# Designing a minibinder for a Deinococcus mRNA interferase

How can a small protein grip a surface where oily side chains lie among charged ones? This site on a Deinococcus mRNA interferase mixes leucine, isoleucine and valine with acidic residues and arginines. Covering nonpolar groups is generally favorable, but stripping water from a charge is costly unless a partner compensates.

Target sequence: MRRGEVWDIRYPLVARENSEPYGHGPVVIISSDRFNESAIRTVLIAVLTSNLRLERAPGNVLLIADSGNGLASDSVLNVSQLLVVDKARLVSRRGAIDEVSLELLDRGLKLVLALI

Starting binder, 63 residues: MAYTEEERKQAFALYDQLNTSNKIPALKAAKKFMKENGNGKLTSKSADFLKSLAERLLEKEKQ

Predicted complex (target, then binder):
Amino acid sequence: MRRGEVWDIRYPLVARENSEPYGHGPVVIISSDRFNESAIRTVLIAVLTSNLRLERAPGNVLLIADSGNGLASDSVLNVSQLLVVDKARLVSRRGAIDEVSLELLDRGLKLVLALI
Amino acid sequence: MAYTEEERKQAFALYDQLNTSNKIPALKAAKKFMKENGNGKLTSKSADFLKSLAERLLEKEKQ
């Protein structure tokens, strides 16, 4: 499990207060490789939505579906909805996001978390 | 030749200004450029390409 990887995940995840509807698609690992390689049982993920209008939200990342990331359709990575999930909930790896997308993700997380 | 923070900021600042319908082809073109010219790596050449493409698309959006 590495940062930027796209994974199928077992649903339902934890309920979120005043959040947009909970998705059914894959997720992206956002926790560091050092964190993911540790004995800690959890990882941090961000959820994906097919509602492309949400790319306008501050820090969100538009992802173009391709064979490298394994996405079936263009999607938005929602950096305002970060979740802690048990590693056991990650079912299968679809792929990984590219370096442009990783740069946009880094920028979006810095904005959301005020880490400039 | 390091990919500087300033080069990164400039390229993505123009990308951010695009409407959503133009962000899709801009990202597709940038990904293709990186595959063909940078072995999939985000380089200063790739950032310049994205910057130039975003400038051209923004000009079209004003018309």
């Amino acid at each position: 499990m590495r940062r930027g990887e796209v994974w199928d995940i077992r649903y339902p995840l934890v309920a979120r207060e005043n959040s947009e509807p909970y998705g059914h698609g894959p997720v992206v690992i956002i926790s560091s490789d050092r964190f993911n390689e540790s004995a800690i049982r959890t990882v941090l993920i961000a959820v994906l939505t097919s509602n492309l209008r949400l790319e306008r939200a501050p820090g969100n990342v538009l992802l173009i579906a391709d064979s490298g990331n394994g996405l079936a359709s263009d999607s938005v990575l929602n950096v305002s909805q970060l979740l802690v999930v048990d590693k056991a909930r990650l079912v299968s790896r679809r792929g990984a996001i590219d370096e442009v997308s990783l740069e946009l993700l880094d920028r979006g997380l810095k904005l959301v978390l005020a880490l400039i | 030749m390091a990919y500087t923070e300033e080069e990164r900021k400039q390229a993505f600042a123009l990308y951010d200004q695009l409407n959503t319908s133009n962000k899709i082809p801009a990202l597709k073109a940038a990904k293709k450029f990186m595959k063909e010219n940078g072995n999939g790596k985000l380089t200063s050449k790739s950032a310049d390409f994205l910057k130039s493409l975003a400038e051209r698309l923004l000009e079209k959006e004003k018309q």

All structures and binding changes here are computational predictions, not experimental observations.

At the start, the binder's helix 1 meets the target helix bearing Glu103, Leu104 and Arg107. Helix 2 runs past target Glu55, Leu62, Ile64 and Asp98, and a binder loop reaches target Glu99. Each candidate makes substitutions in the parent, the best binder so far, and is compared with it.

## 1. L27E

What does L27E do in helix 2?

Prediction: The modelled interaction gets much weaker, and the parent stays. Binder Leu27 rests against target Leu62 and Ile64, whereas the glutamate variant has no reliable placement. Burying a charge against these nonpolar residues is probably too costly.

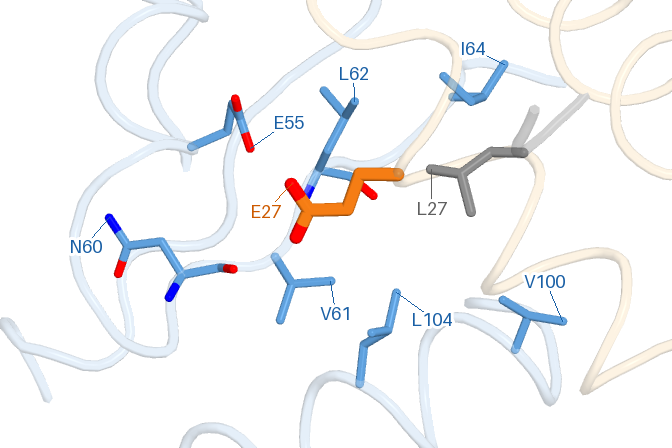
L27E overlaid on the parent's pose, with the old side chain gray, the new one orange and target residues, including Leu62 and Ile64, blue. Throughout, dashed lines are the polar contacts of just the one model drawn; the text goes by what most predictions agree on, which may be fewer bonds.

## 2. P25I + K28R

How does P25I + K28R, also in helix 2, fare?

Prediction: It ranks higher and becomes the parent. Binder Arg28 keeps lysine's contact with target Ile64 and adds a salt bridge to Asp74, while binder Lys31 settles against target Asp66. Position 25 makes no lasting contact before or after. Arginine's reach may explain the gain, but neither substitution is tested alone.

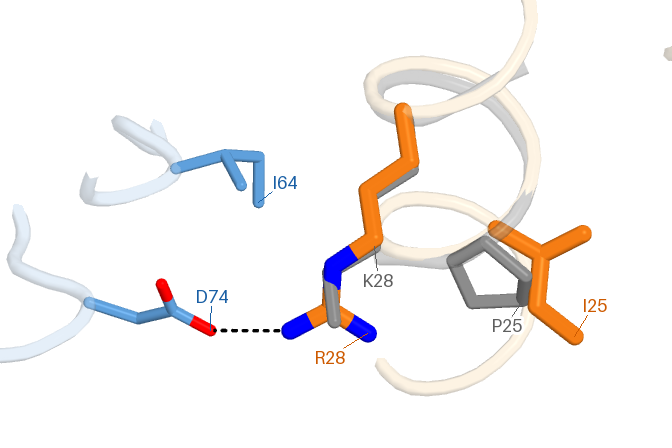
P25I + K28R with target Ile64 and Asp74.

## 3. K23E + K41R

What follows from K23E + K41R, in helix 2 and the loop after it?

Prediction: This is a far poorer predicted binder and is dropped. In the parent, Lys23 forms a salt bridge with target Glu55, and binder Lys41 leans on target Glu99. The candidate cannot be placed with confidence. Repulsion from Glu55 is a plausible cause, though K41R may contribute.

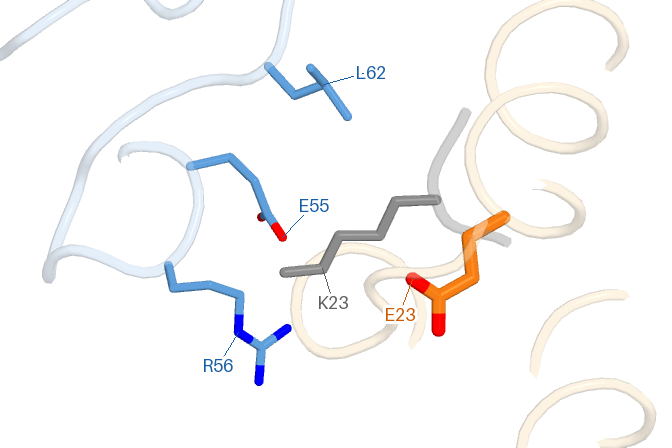
K23E overlaid on the parent's pose, near target Glu55, Arg56 and Leu62.

## 4. L27E + K41P

What if a loop proline accompanies the helix 2 glutamate, in L27E + K41P?

Prediction: The pair badly underperforms in silico, so the parent remains. Binder Leu27 had covered target Leu62 and Ile64, and binder Lys41 had met target Glu99; now no convincing complex emerges. L27E alone does the same, leaving proline's effect unknown.

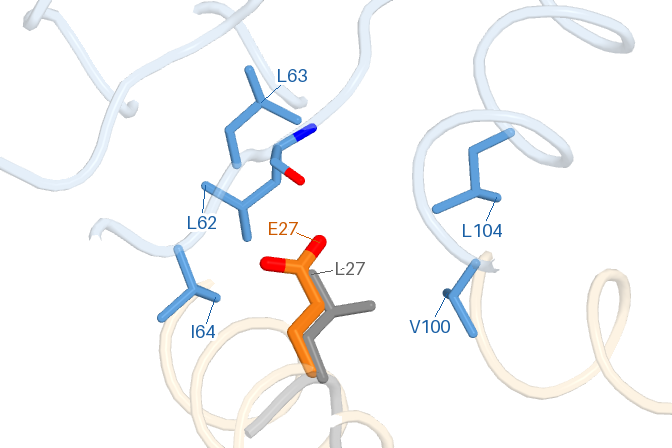
L27E superimposed on the parent's pose, beside target Leu62 and Ile64.

## 5. K31Y

How does K31Y, an aromatic ring in helix 2, compare?

Prediction: It is predicted to be tolerated, with little change, and is not adopted. Binder Tyr31 keeps lysine's hydrogen bond to the target's Ile64 backbone, but trades salt bridges with Asp66 and Asp98 for hydrogen bonds to Asp98 and Ser101. Binder Lys35 now pairs with Asp66, so gains and losses may cancel.

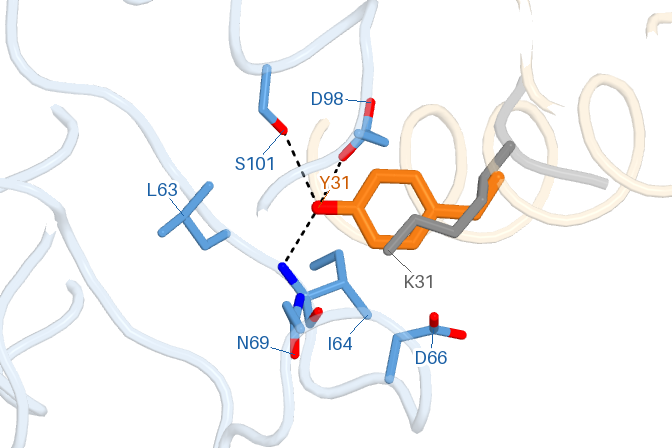
K31Y among target Ile64, Asp66, Asp98 and Ser101.

## 6. A30V

What comes of enlarging a helix 2 side chain with A30V?

Prediction: The modelled interaction gets stronger, and A30V is carried forward. Binder Ala30 has no consistent partner, but valine reaches target Val100, probably burying more nonpolar surface. Binder Lys31 also shifts its packing from target Asp66 to Ile64.

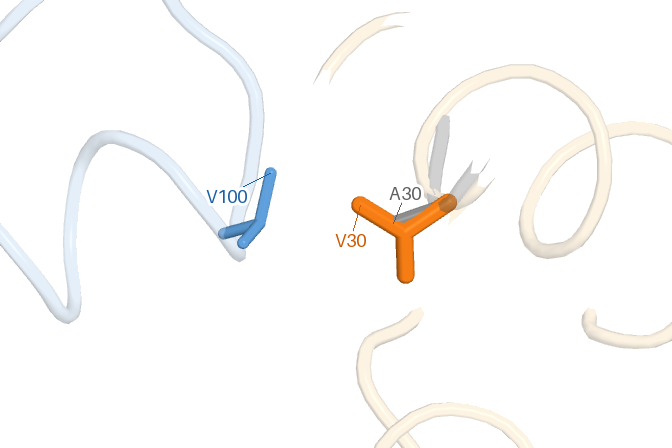
A30V beside target Val100.

## 7. Y15K

What is the effect of Y15K in helix 1?

Prediction: It is predicted to be severely damaging, and tyrosine stays. Both side chains lie against target Leu104, so the contacts alone do not explain the drop. A broad ring may shield that leucine better than a flexible, charged chain.

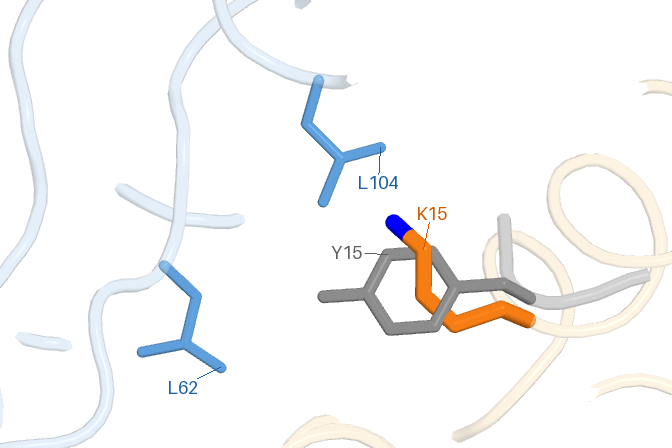
Y15K with target Leu62 and Leu104.

## 8. A2P + R8K

Where does A2P + R8K, near the binder's N-terminus, rank?

Prediction: It outperforms the parent in silico and replaces it. Position 2 has no stable target contact as either residue, and in helix 1, Lys8 preserves arginine's salt bridge to target Glu103. These unchanged contacts explain neither the gain nor which substitution supplies it.

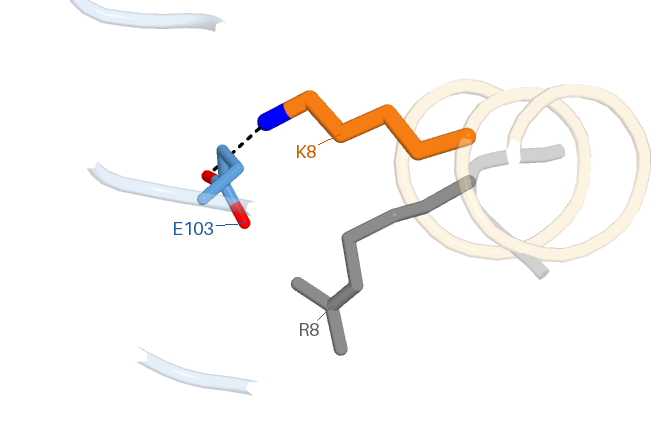
R8K beside target Glu103.

## 9. K8N + L42I

What happens with K8N + L42I, in helix 1 and the loop beyond helix 2?

Prediction: The candidate ranks lower and is set aside. Binder Asn8 loses the salt bridge to target Glu103, and binder Met34 leaves target Glu99. Binder Ile42 retains leucine's contacts with target Glu99, Val100 and Glu103. The lost charge pair is a likely cause, though isoleucine's shape could also matter.

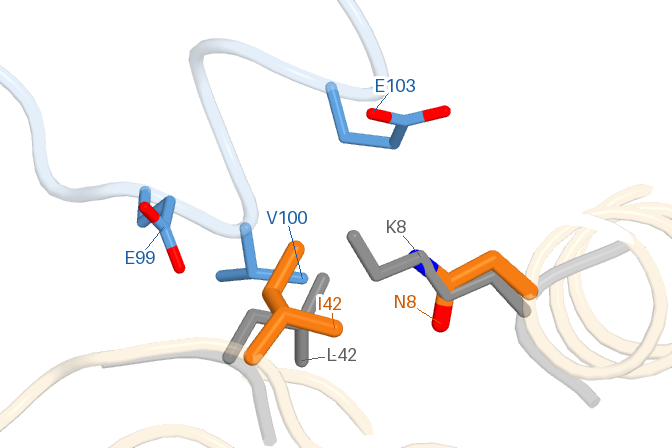
K8N + L42I with target Glu99, Val100 and Glu103.

## 10. K23H

How does the design respond to K23H in helix 2?

Prediction: Modelled binding weakens sharply, so lysine is retained. Binder Lys23 lies along target Glu55 and pairs with its charge, while the histidine variant finds no dependable binding position. Histidine, shorter and mostly neutral, probably cannot sustain that pairing.

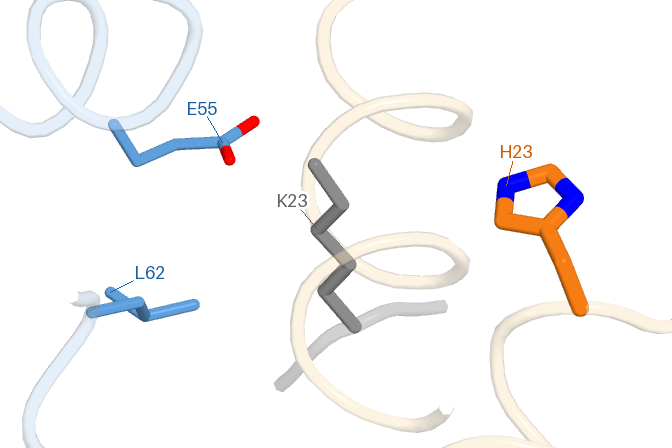
K23H overlaid on the parent's pose, near target Glu55 and Leu62.

## 11. L18Y

What does L18Y do in the loop between helices 1 and 2?

Prediction: It ranks far lower and is discarded. Binder Leu18 only grazes target Arg56, and tyrosine finds no lasting partner. Elsewhere, binder Met34 and Lys41 lose contact with target Glu99. Local contacts do not explain so large a loss; the loop may help position the helices.

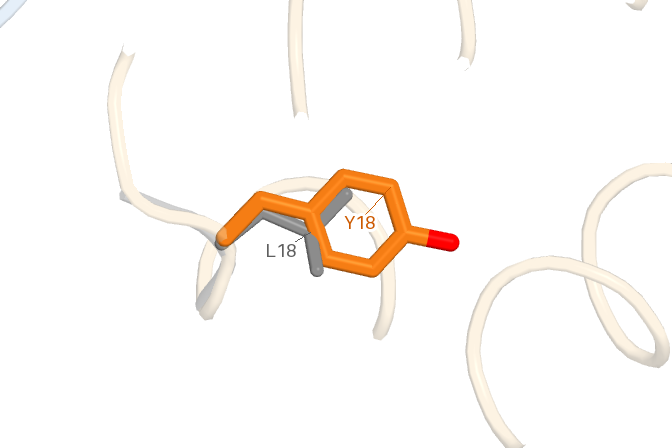
L18Y, with no target residue near enough to draw.

## 12. F12I + D16N

How does F12I + D16N in helix 1 perform?

Prediction: It ranks about level, and the parent is kept. Binder Ile12 holds phenylalanine's contacts with target Glu103, Leu104 and Arg107 but misses Val100. Binder Asn16 gives up the salt bridge to target Arg107 and merely brushes Leu104. That bridge appears dispensable, at least in this combination.

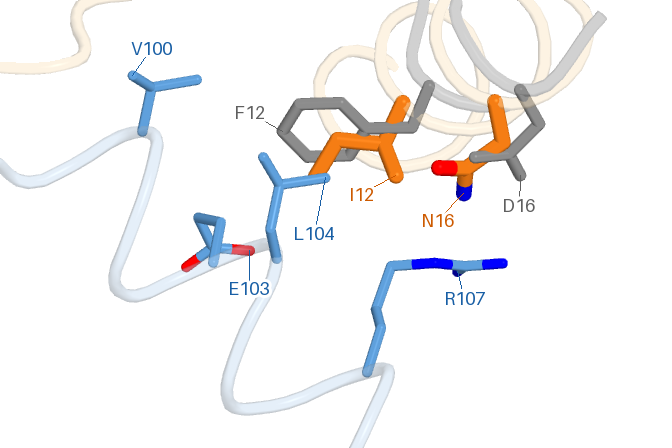
F12I + D16N facing target Val100, Glu103, Leu104 and Arg107.

## 13. N19G + K31R

What about N19G + K31R, in the connecting loop and helix 2?

Prediction: Computed binding is essentially unchanged, and neither substitution is kept. Binder Gly19 loses a glancing contact with target Arg56. Like lysine, binder Arg31 bonds to the target's Ile64 backbone, Asp66 and Asp98, which may explain the tie. Elsewhere, binder Leu18 gains a backbone hydrogen bond to target Arg56, while binder Phe12 leaves target Arg107.

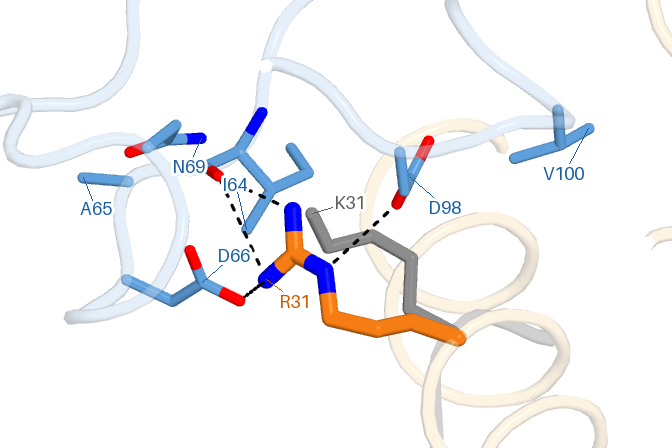
K31R among target Ile64, Asp66 and Asp98.

## 14. K23P + L27Q

What results from K23P + L27Q in helix 2?

Prediction: The pair is predicted to be highly damaging and is rejected. It removes the lysine paired with target Glu55 and the leucine covering target Leu62 and Ile64, leaving no trustworthy bound arrangement. Lost charge, added polarity or helix distortion by proline could each contribute.

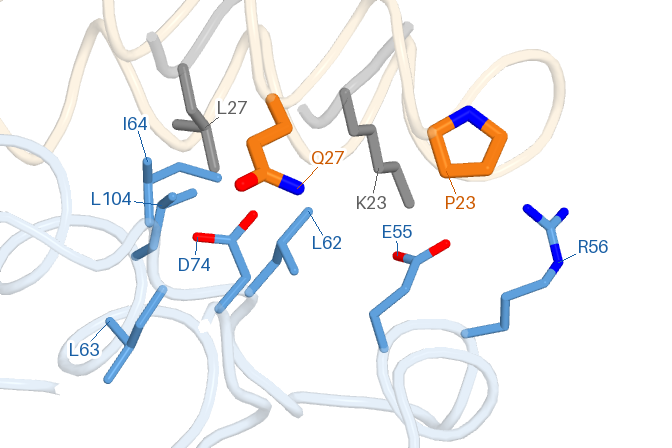
K23P + L27Q superimposed on the parent's pose, near target Glu55, Leu62 and Ile64.

## 15. F12D

How does F12D, an acid in helix 1, fare?

Prediction: It is a much poorer predicted binder, and the parent stands. Binder Phe12 nestles among target Val100, Glu103, Leu104 and Arg107; with aspartate, the binder's placement becomes uncertain. Since isoleucine is tolerated alongside D16N, this position probably needs nonpolar bulk more than aromaticity.

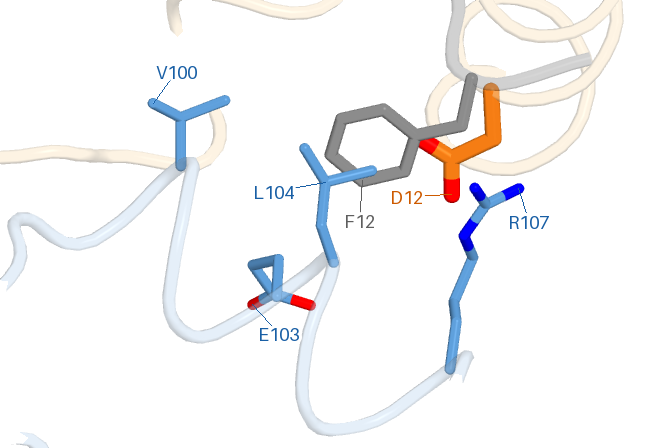
F12D overlaid on the parent's pose, with target Val100, Glu103, Leu104 and Arg107.

## 16. F12S + L42N

What do the polar replacements F12S + L42N do?

Prediction: The modelled interaction becomes far weaker, so both are dropped. Besides Phe12 in helix 1, the binder loses loop residue Leu42, which also covers target Val100 and Glu103 and bonds through its backbone to Glu99. No reliable complex is found, plausibly because both replacements offer less nonpolar surface.

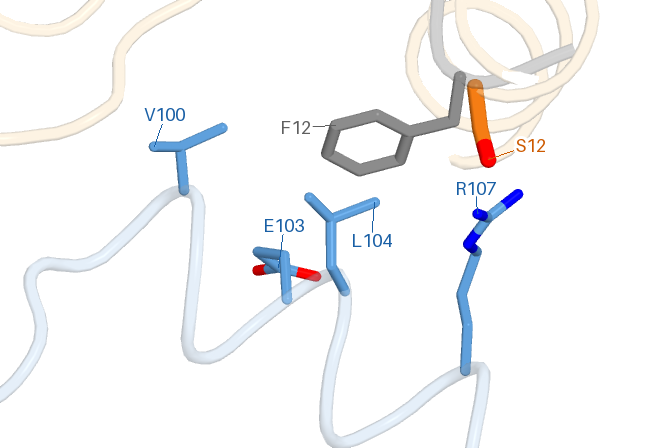
F12S laid over the parent's pose, with target Val100, Glu103, Leu104 and Arg107.

## 17. L27F + M34L

How do the nonpolar swaps L27F + M34L in helix 2 compare?

Prediction: They greatly underperform in silico and are not kept. Binder Phe27 keeps target Ile64 but exchanges Leu62 for Asp98 and Val100. Binder Leu34 scarcely reaches Val100, which methionine covered. Binder Lys23 and Val30 lose packing, and Lys31 loses its hydrogen bond to the target backbone. The larger ring may displace the helix, though M34L could share responsibility.

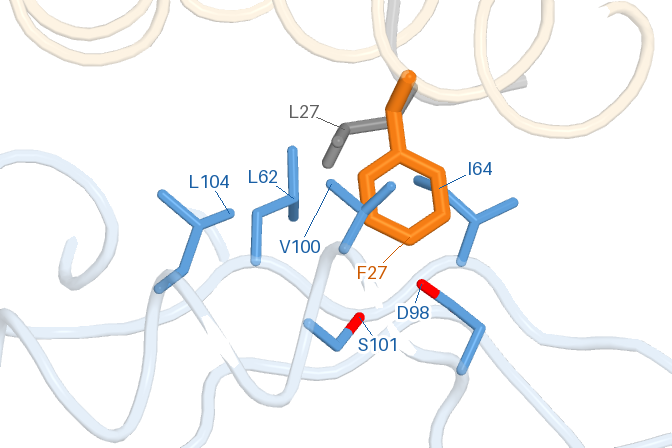
L27F among target Leu62, Ile64, Asp98 and Val100.

## 18. M34W + G40R

What does M34W + G40R do to helix 2 and the following loop?

Prediction: It ranks far below the parent, which stays. Binder Trp34 keeps methionine's contact with target Glu99 but loses Val100, as does binder Phe12. Position 40 only skims Glu99 either way. Tryptophan may fit poorly, or the loop may need glycine's flexibility.

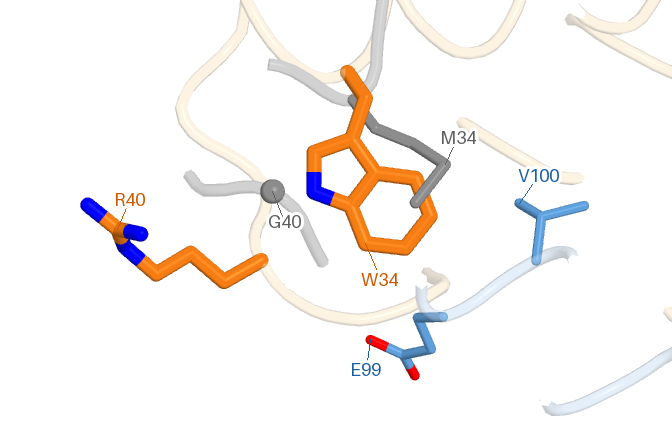
M34W + G40R near target Glu99 and Val100.

## 19. L27P + L42V

Where does L27P + L42V, in that same helix and loop, rank?

Prediction: It ranks much lower and is not adopted. Binder Leu27 had covered target Leu62 and Ile64, and binder Leu42 had met target Glu99, Val100 and Glu103; the candidate has no credible placement. Proline may disrupt helix 2, while valine's share is unresolved.

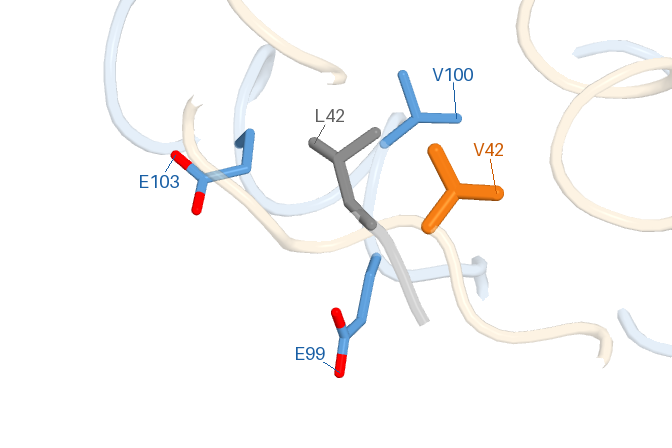
L42V overlaid on the parent's pose, near target Glu99, Val100 and Glu103.

## What this target wants

The best design carries A2P + R8K + P25I + K28R + A30V and is a far better predicted binder than the start, with a confidently modelled interface.

Final sequence: MPYTEEEKKQAFALYDQLNTSNKIIALRAVKKFMKENGNGKLTSKSADFLKSLAERLLEKEKQ

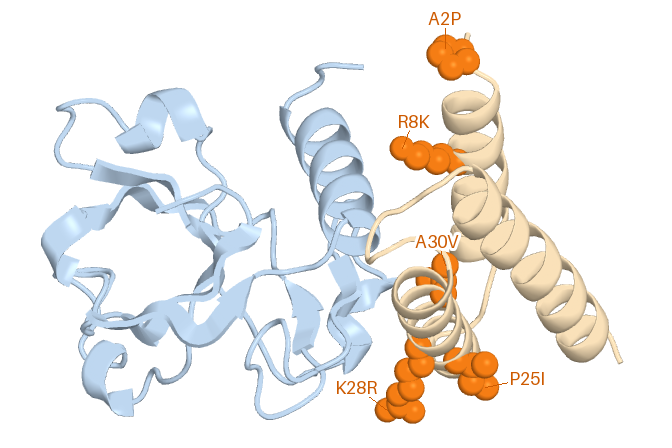
The final complex, with the target pale blue, the binder pale orange and the substituted side chains as orange spheres.

The predictions favor a fitted nonpolar center: binder Leu27 against target Leu62 and Ile64, binder Phe12 and Tyr15 over target Leu104, and binder Val30, Met34 and Leu42 around target Val100. At the rim, they favor positive side chains, with binder Lys8, Lys23 and Arg28 meeting target Glu103, Glu55 and Asp74, respectively. Binder position 31 accepts lysine, arginine or tyrosine, each hydrogen bonding to the target's Ile64 backbone.

In the binder, the predictions disfavor acids at 12 or 27, lysine at 15, tyrosine at 18 and loss of the positive charge at 23. Larger rings at 27 or 34 and prolines at 23 or 27 also look risky, though that evidence comes only from paired substitutions.